User: A tryptophan sits on a helix at this site on DNA polymerase III subunit chi, from an unclassified Oleiphilus. I want to understand how a helical minibinder fits around it.

The target, possibly one domain of the protein, is: MHKQTDIYISKGNAFSDLASIACRIAEKAIAANQTILFVCESDIDAKSLDELLWSYRESSFLPHQQSVSPSPSYPIAIASSQGANDPSFKATDTNICVYLGPTKLAEEPQMKRRMFIVRNDQKQLESARALFKQLKSNGEDINTHDLRR

The starting binder is: MVEEVKAKLNEVANRMLALLKKEMPDFMVSDLDDPGIKLSPKPQAIKDERLALLAELKAAKAEEAKRKKKKNQ

Expert: That is the target's W54, near a loop running from R57 to P63. All structures and binding changes here are computed, not measured in a lab. Each variant is compared with the parent sequence, the best design so far, and replaces it only if predicted to bind better.

User: Binder K6 salt-bridges target D50 and E51 and, like L9, touches W54. Binder L17 meets target I30 and P63, while V29 grazes R57 and S59. How does K6Y+L9Y+L17V+V29L rank against the parent?

Expert: The parent is predicted to bind far more strongly. The variant has no reliable pose. Losing the lysine's charge may contribute, but no substitution is isolated.

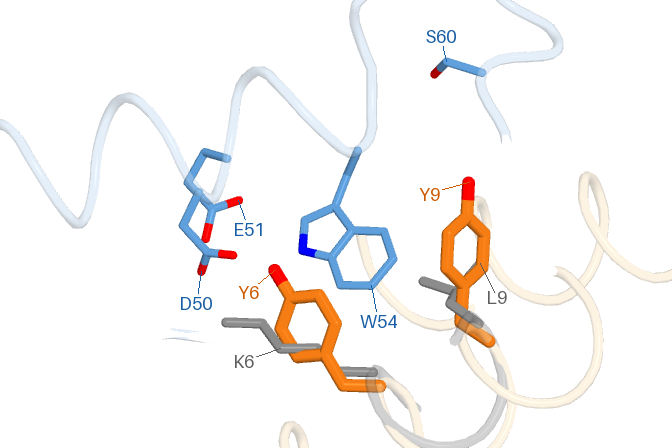
K6Y+L9Y overlaid on the parent's pose near target D50, E51 and W54, with old side chains gray, new ones orange and target residues blue. Dashes in these pictures mark polar contacts in a single prediction; only those that persist from model to model count as bonds in the text.

User: Binder K21 hydrogen-bonds to target N33, D33 engages target R57 and S59, and I46 brushes F61. What is your estimate for K21Q+D33S+I46F?

Expert: Binding weakens greatly, by this estimate, and placement is uncertain. Serine cannot keep the salt bridge to R57, which is one possible cause.

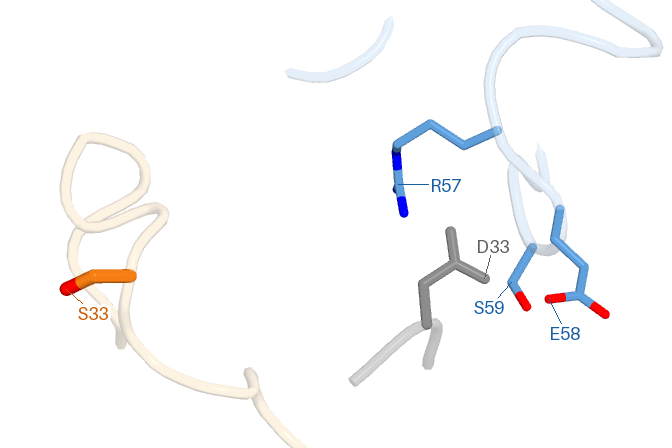
D33S overlaid on the parent's pose near target R57, E58 and S59.

User: Binder L9, N14 and M16 rest on target W54, P63 and F61 respectively. Does L9W+N14E+M16R cost us anything?

Expert: Yes, a large predicted loss, with no dependable pose. Charges beside proline and phenylalanine may suit that greasy surface poorly.

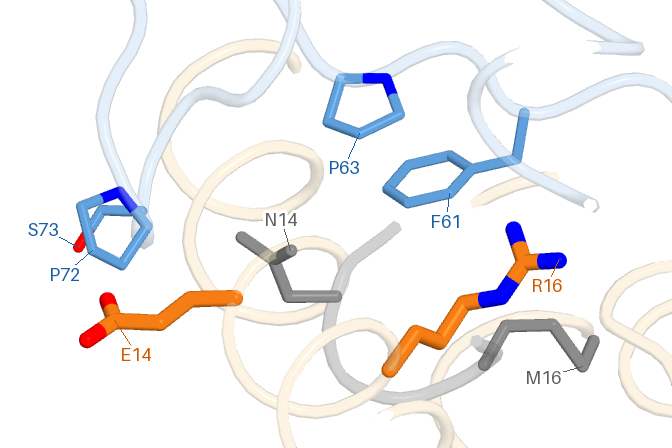
N14E+M16R near target F61, P63 and S73.

User: Take L9F alone, replacing the leucine against target W54. Which binds more strongly?

Expert: The parent, in the prediction. The variant cannot be placed confidently. Aromatic rings can stack, but this space may suit a flexible leucine better.

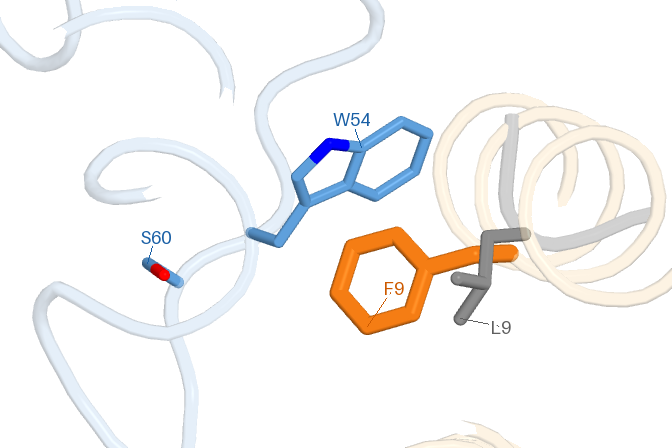
L9F near target W54 and S60.

User: Binder L32 lies on target F61, D33 pairs with R57, and L9 touches W54. Does L9N+L32F+D33M strengthen, weaken or preserve binding?

Expert: It is expected to weaken it sharply. No clear pose emerges, though a lost charge pair and a polar group against tryptophan are both plausible liabilities.

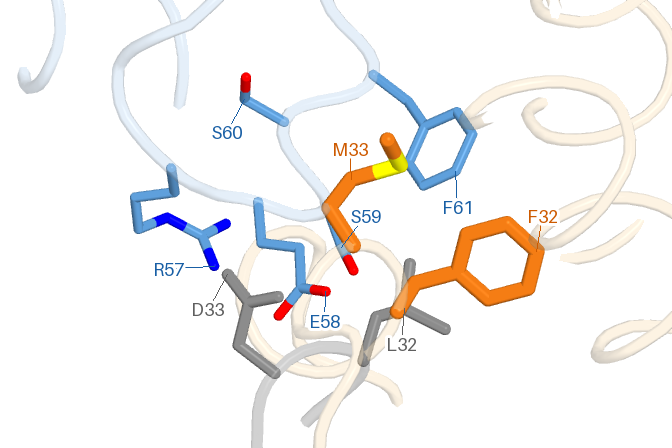
L32F+D33M overlaid on the parent's pose near target R57, S59 and F61.

User: Binder N10 touches target W54 and Y74 and hydrogen-bonds to the H64 backbone. Binder A13 sits on F61 and P63, and L32 on F61. Is there a cost to N10S+A13L+L32Y?

Expert: Yes, predicted binding falls, and the arrangement is unresolved. Serine may be too short to reach H64, or the larger residues may crowd F61.

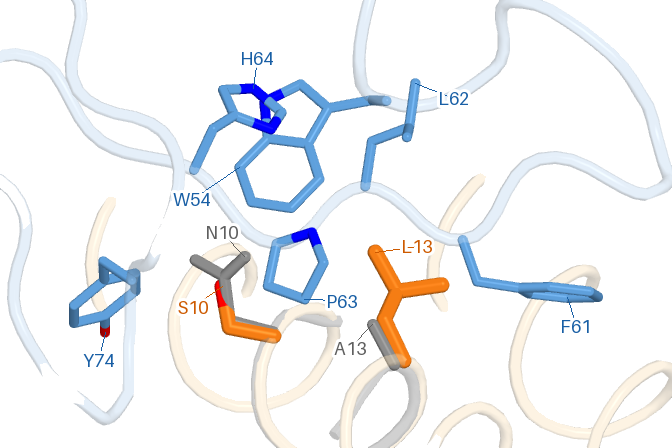
N10S+A13L near target W54, F61, P63 and H64.

User: Binder N10 and K21 hydrogen-bond to target H64 and N33, while binder K47 skims S59 and F61, and L54 skims target W54. Where does N10H+K21E+K47Y+L54E rank?

Expert: Far below the parent in modelled binding, without a trustworthy pose. The acid at binder position 54 could be unwelcome near target E58, but that is a guess.

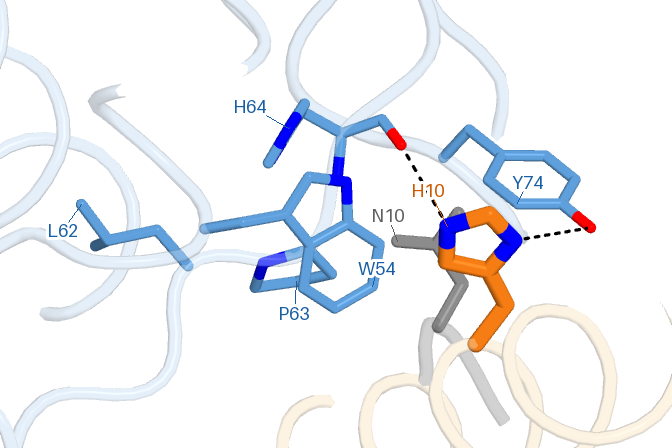
N10H near target W54, H64 and Y74.

User: Binder N14 hydrogen-bonds to the target's S73 backbone, L9 meets W54, and S30 barely reaches R57. Your estimate for L9F+N14Y+S30A?

Expert: Much weaker, by this estimate, with no settled placement. L9F is already unfavorable alone, and giving up the N14 amide may add to that.

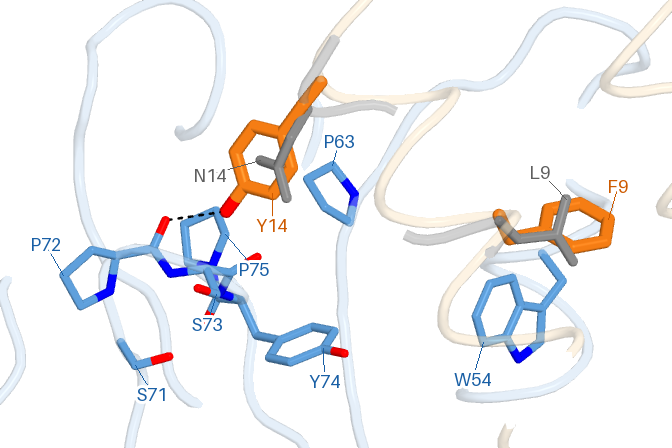
L9F+N14Y near target W54, P63 and S73.

User: Does L9S, shrinking the leucine on target W54, cost anything?

Expert: Yes, much of the predicted binding is lost, along with any confident pose. Taken with L9F, this suggests the position needs both leucine's hydrophobicity and its shape.

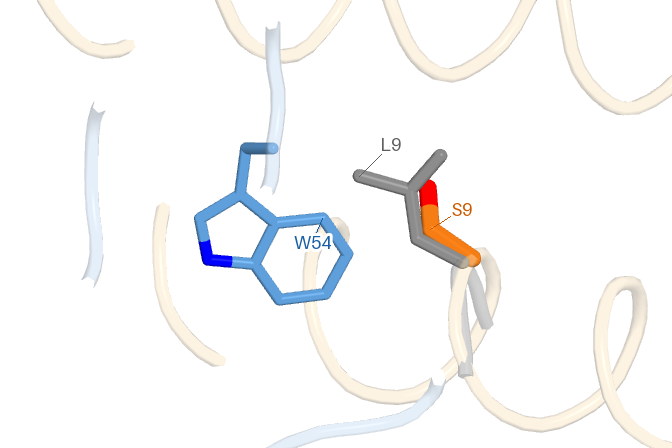
L9S beside target W54.

User: Binder L9 and L32 cover target W54 and F61, and D33 pairs with R57. Rank L9K+L32R+D33E against the parent.

Expert: The parent comes out far stronger in the prediction, and the variant's position is unclear. D33E keeps its charge, so I suspect the two leucines becoming charged.

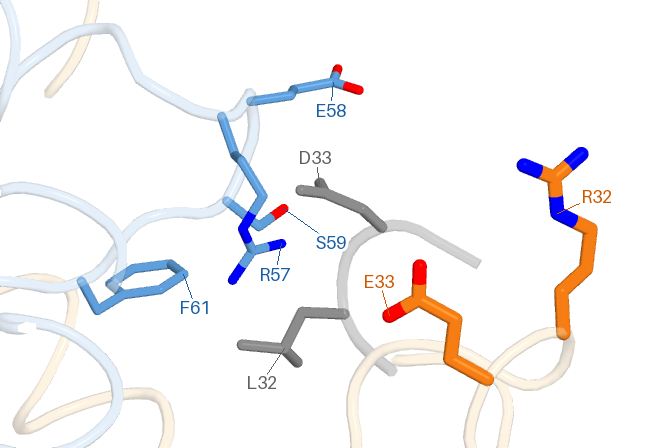
L32R+D33E overlaid on the parent's pose near target R57, S59 and F61.

User: Binder V29 only grazes target R57 and S59. What is your estimate for V29L alone?

Expert: It strengthens binding, by this estimate, and becomes the parent sequence. L29 packs against target I30, so the longer side chain probably reaches hydrophobic surface that valine misses. Its earlier appearance in a losing combination hid this benefit.

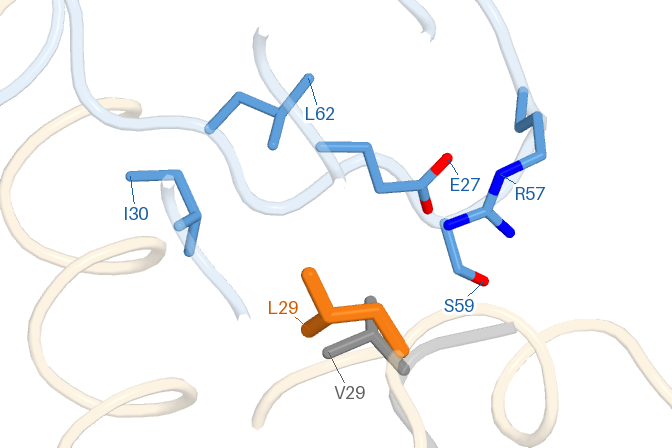
V29L near target I30, R57 and S59.

User: Binder D33 pairs with target R57 but lies near the like-charged E58. Binder R50 hydrogen-bonds to the backbone of target W54, E58 and S60, and K61 salt-bridges E51. Does D33N+R50H+K61Y cost us anything?

Expert: No, it gains predicted binding and is the new parent. Binder N33 lies against R57 and S59, keeping a bond to the S59 backbone. H50 hydrogen-bonds to S59 and touches F61, while Y61 rests on E51, which also loses its bridge to binder K6. Relieving repulsion from E58 might help, but these contacts do not clearly explain the gain.

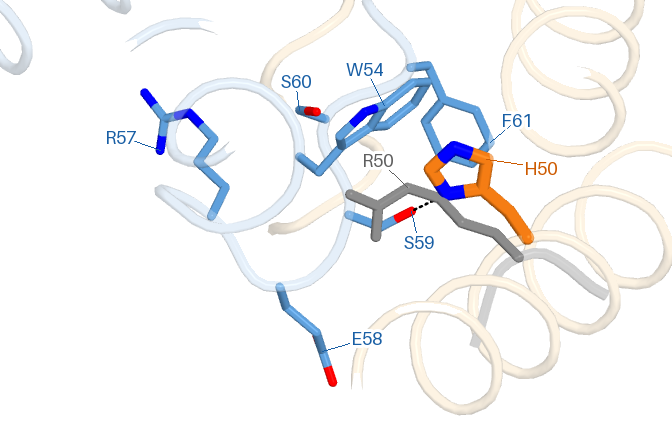
R50H near target W54, S59, S60 and F61.

User: Binder D26 and F27, in a loop, make no lasting target contact. Binder N33 lies on target R57 and S59, and K47 now touches F61. Which binds more strongly, D26G+F27I+N33E+K47Y or the parent?

Expert: The variant appears far stronger in the prediction, so it becomes the parent. E33 restores the R57 salt bridge and hydrogen-bonds to S59 and to the backbone of E58 and S59. Y47 covers S59 and F61. G26 and I27 still make no steady contact, but binder L17, M28 and L29 gain target F61, A31 and E27 respectively, while H50 loses its S59 bond. Glutamate's reach and a reshaped binder loop may both help, though neither is tested alone.

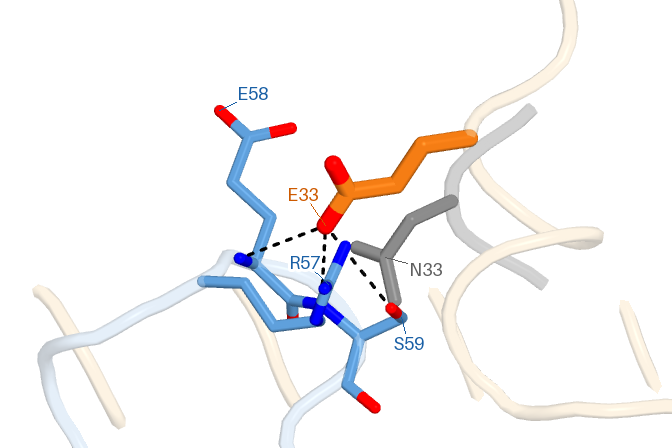
N33E near target R57, E58 and S59.

User: Binder K6 pairs with target D50, and L29 now nestles against E27, F61 and L62. Binder L51 and L54 touch target E58, with L54 also on W54. What do you expect from K6M+L29S+L51N+L54V?

Expert: A steep drop in predicted binding. M6 hardly reaches D50 or W54, S29 hydrogen-bonds to S59 but gives up the packing, N51 bonds to E58, and V54 shifts to target S55. The new hydrogen bonds apparently cannot repay the lost hydrophobic cover and salt bridge.

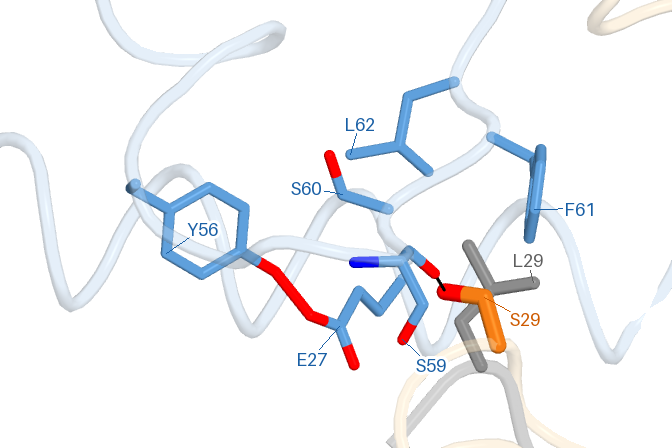
L29S near target E27, S59, F61 and L62.

User: Does L29V, reverting the leucine on target E27, F61 and L62, cost anything?

Expert: No, predicted binding holds about level, and the parent keeps L29. Valine reaches those same residues, and binder S30 gains a hydrogen bond to target E27. Leucine's earlier advantage seems to depend on the surrounding sequence.

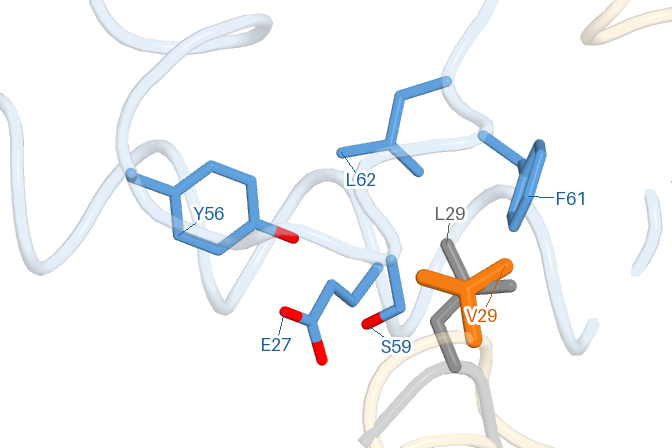
L29V near target E27, F61 and L62.

User: Binder K6 pairs with target D50, L32 lies on S59 and F61, and L54 on W54 and E58. How does K6Y+L32Q+L54D rank?

Expert: The parent is predicted to bind much more strongly, and the variant lacks a credible pose. Removing a positive charge and adding a negative one probably suits this acidic stretch badly.

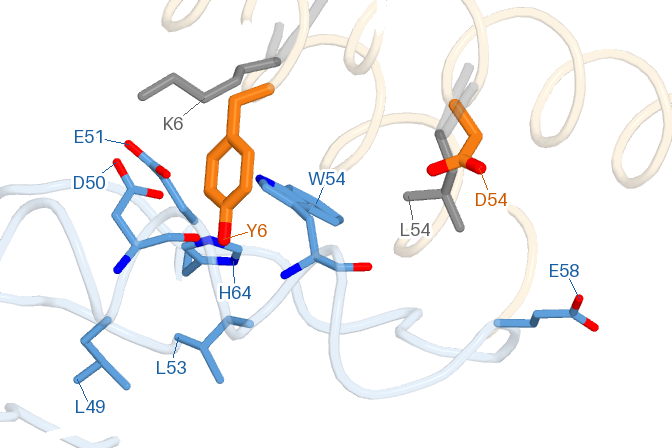
K6Y+L54D overlaid on the parent's pose near target D50, W54 and E58.

User: Binder K6 and E33 salt-bridge target D50 and R57, and N10 bonds to the H64 backbone. Your estimate for K6N+N10R+E33H?

Expert: Binding weakens greatly, by this estimate, leaving no definite pose. Both charge pairs are presumably gone, and arginine may not fit where asparagine sits.

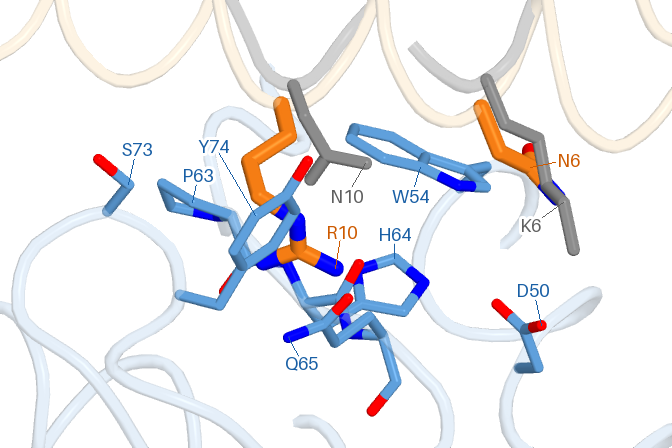
K6N+N10R overlaid on the parent's pose near target D50, W54 and H64.

User: Binder A13 sits against target F61 and P63. Is there a cost to A13L alone?

Expert: Yes, a large predicted one, and the binder cannot be placed reliably. The helix probably approaches so closely here that a methyl group fits and leucine does not.

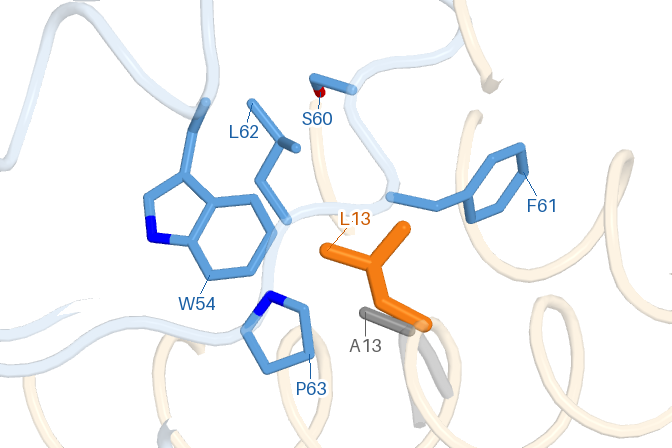
A13L overlaid on the parent's pose near target W54, F61 and P63.

User: Which design comes out best overall?

Expert: The one carrying D26G+F27I+V29L+D33E+K47Y+R50H+K61Y. It has a confidently modelled interface and is predicted to bind far better than the start.

Its sequence is: MVEEVKAKLNEVANRMLALLKKEMPGIMLSDLEDPGIKLSPKPQAIYDEHLALLAELKAAYAEEAKRKKKKNQ

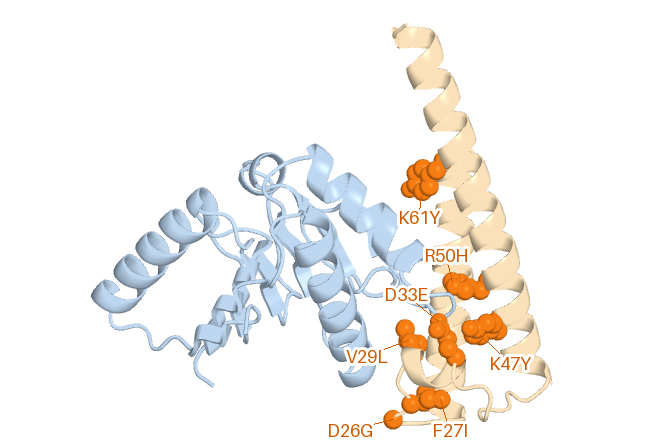
The final complex, with the target pale blue, the binder pale orange and side chains that differ from the start as orange spheres.

User: So what does this target want from a binder?

Expert: The predictions favor well-fitted hydrophobic cover over the target's W54, F61 and P63. Binder L9, L54 and L57 lie on W54, while A13, M16, L17, L32 and Y47 surround F61, and H50 touches both. Single substitutions give the clearest guidance: leucine at binder position 9, a small alanine at 13, and leucine or, in the final context, valine at 29.

Around that core, the favored design has binder N10 and N14 hydrogen-bonding to the target backbone at H64 and S73, K6 pairing with D50, and E33 engaging R57 and S59. These preferences are less certain, since they are only tested in combinations.

The predictions argue against extra bulk at binder position 13 and against phenylalanine or serine at 9. More tentatively, they also disfavor trading the leucines on target W54 and F61 for polar or charged residues, or placing acids at binder position 54, near target E58.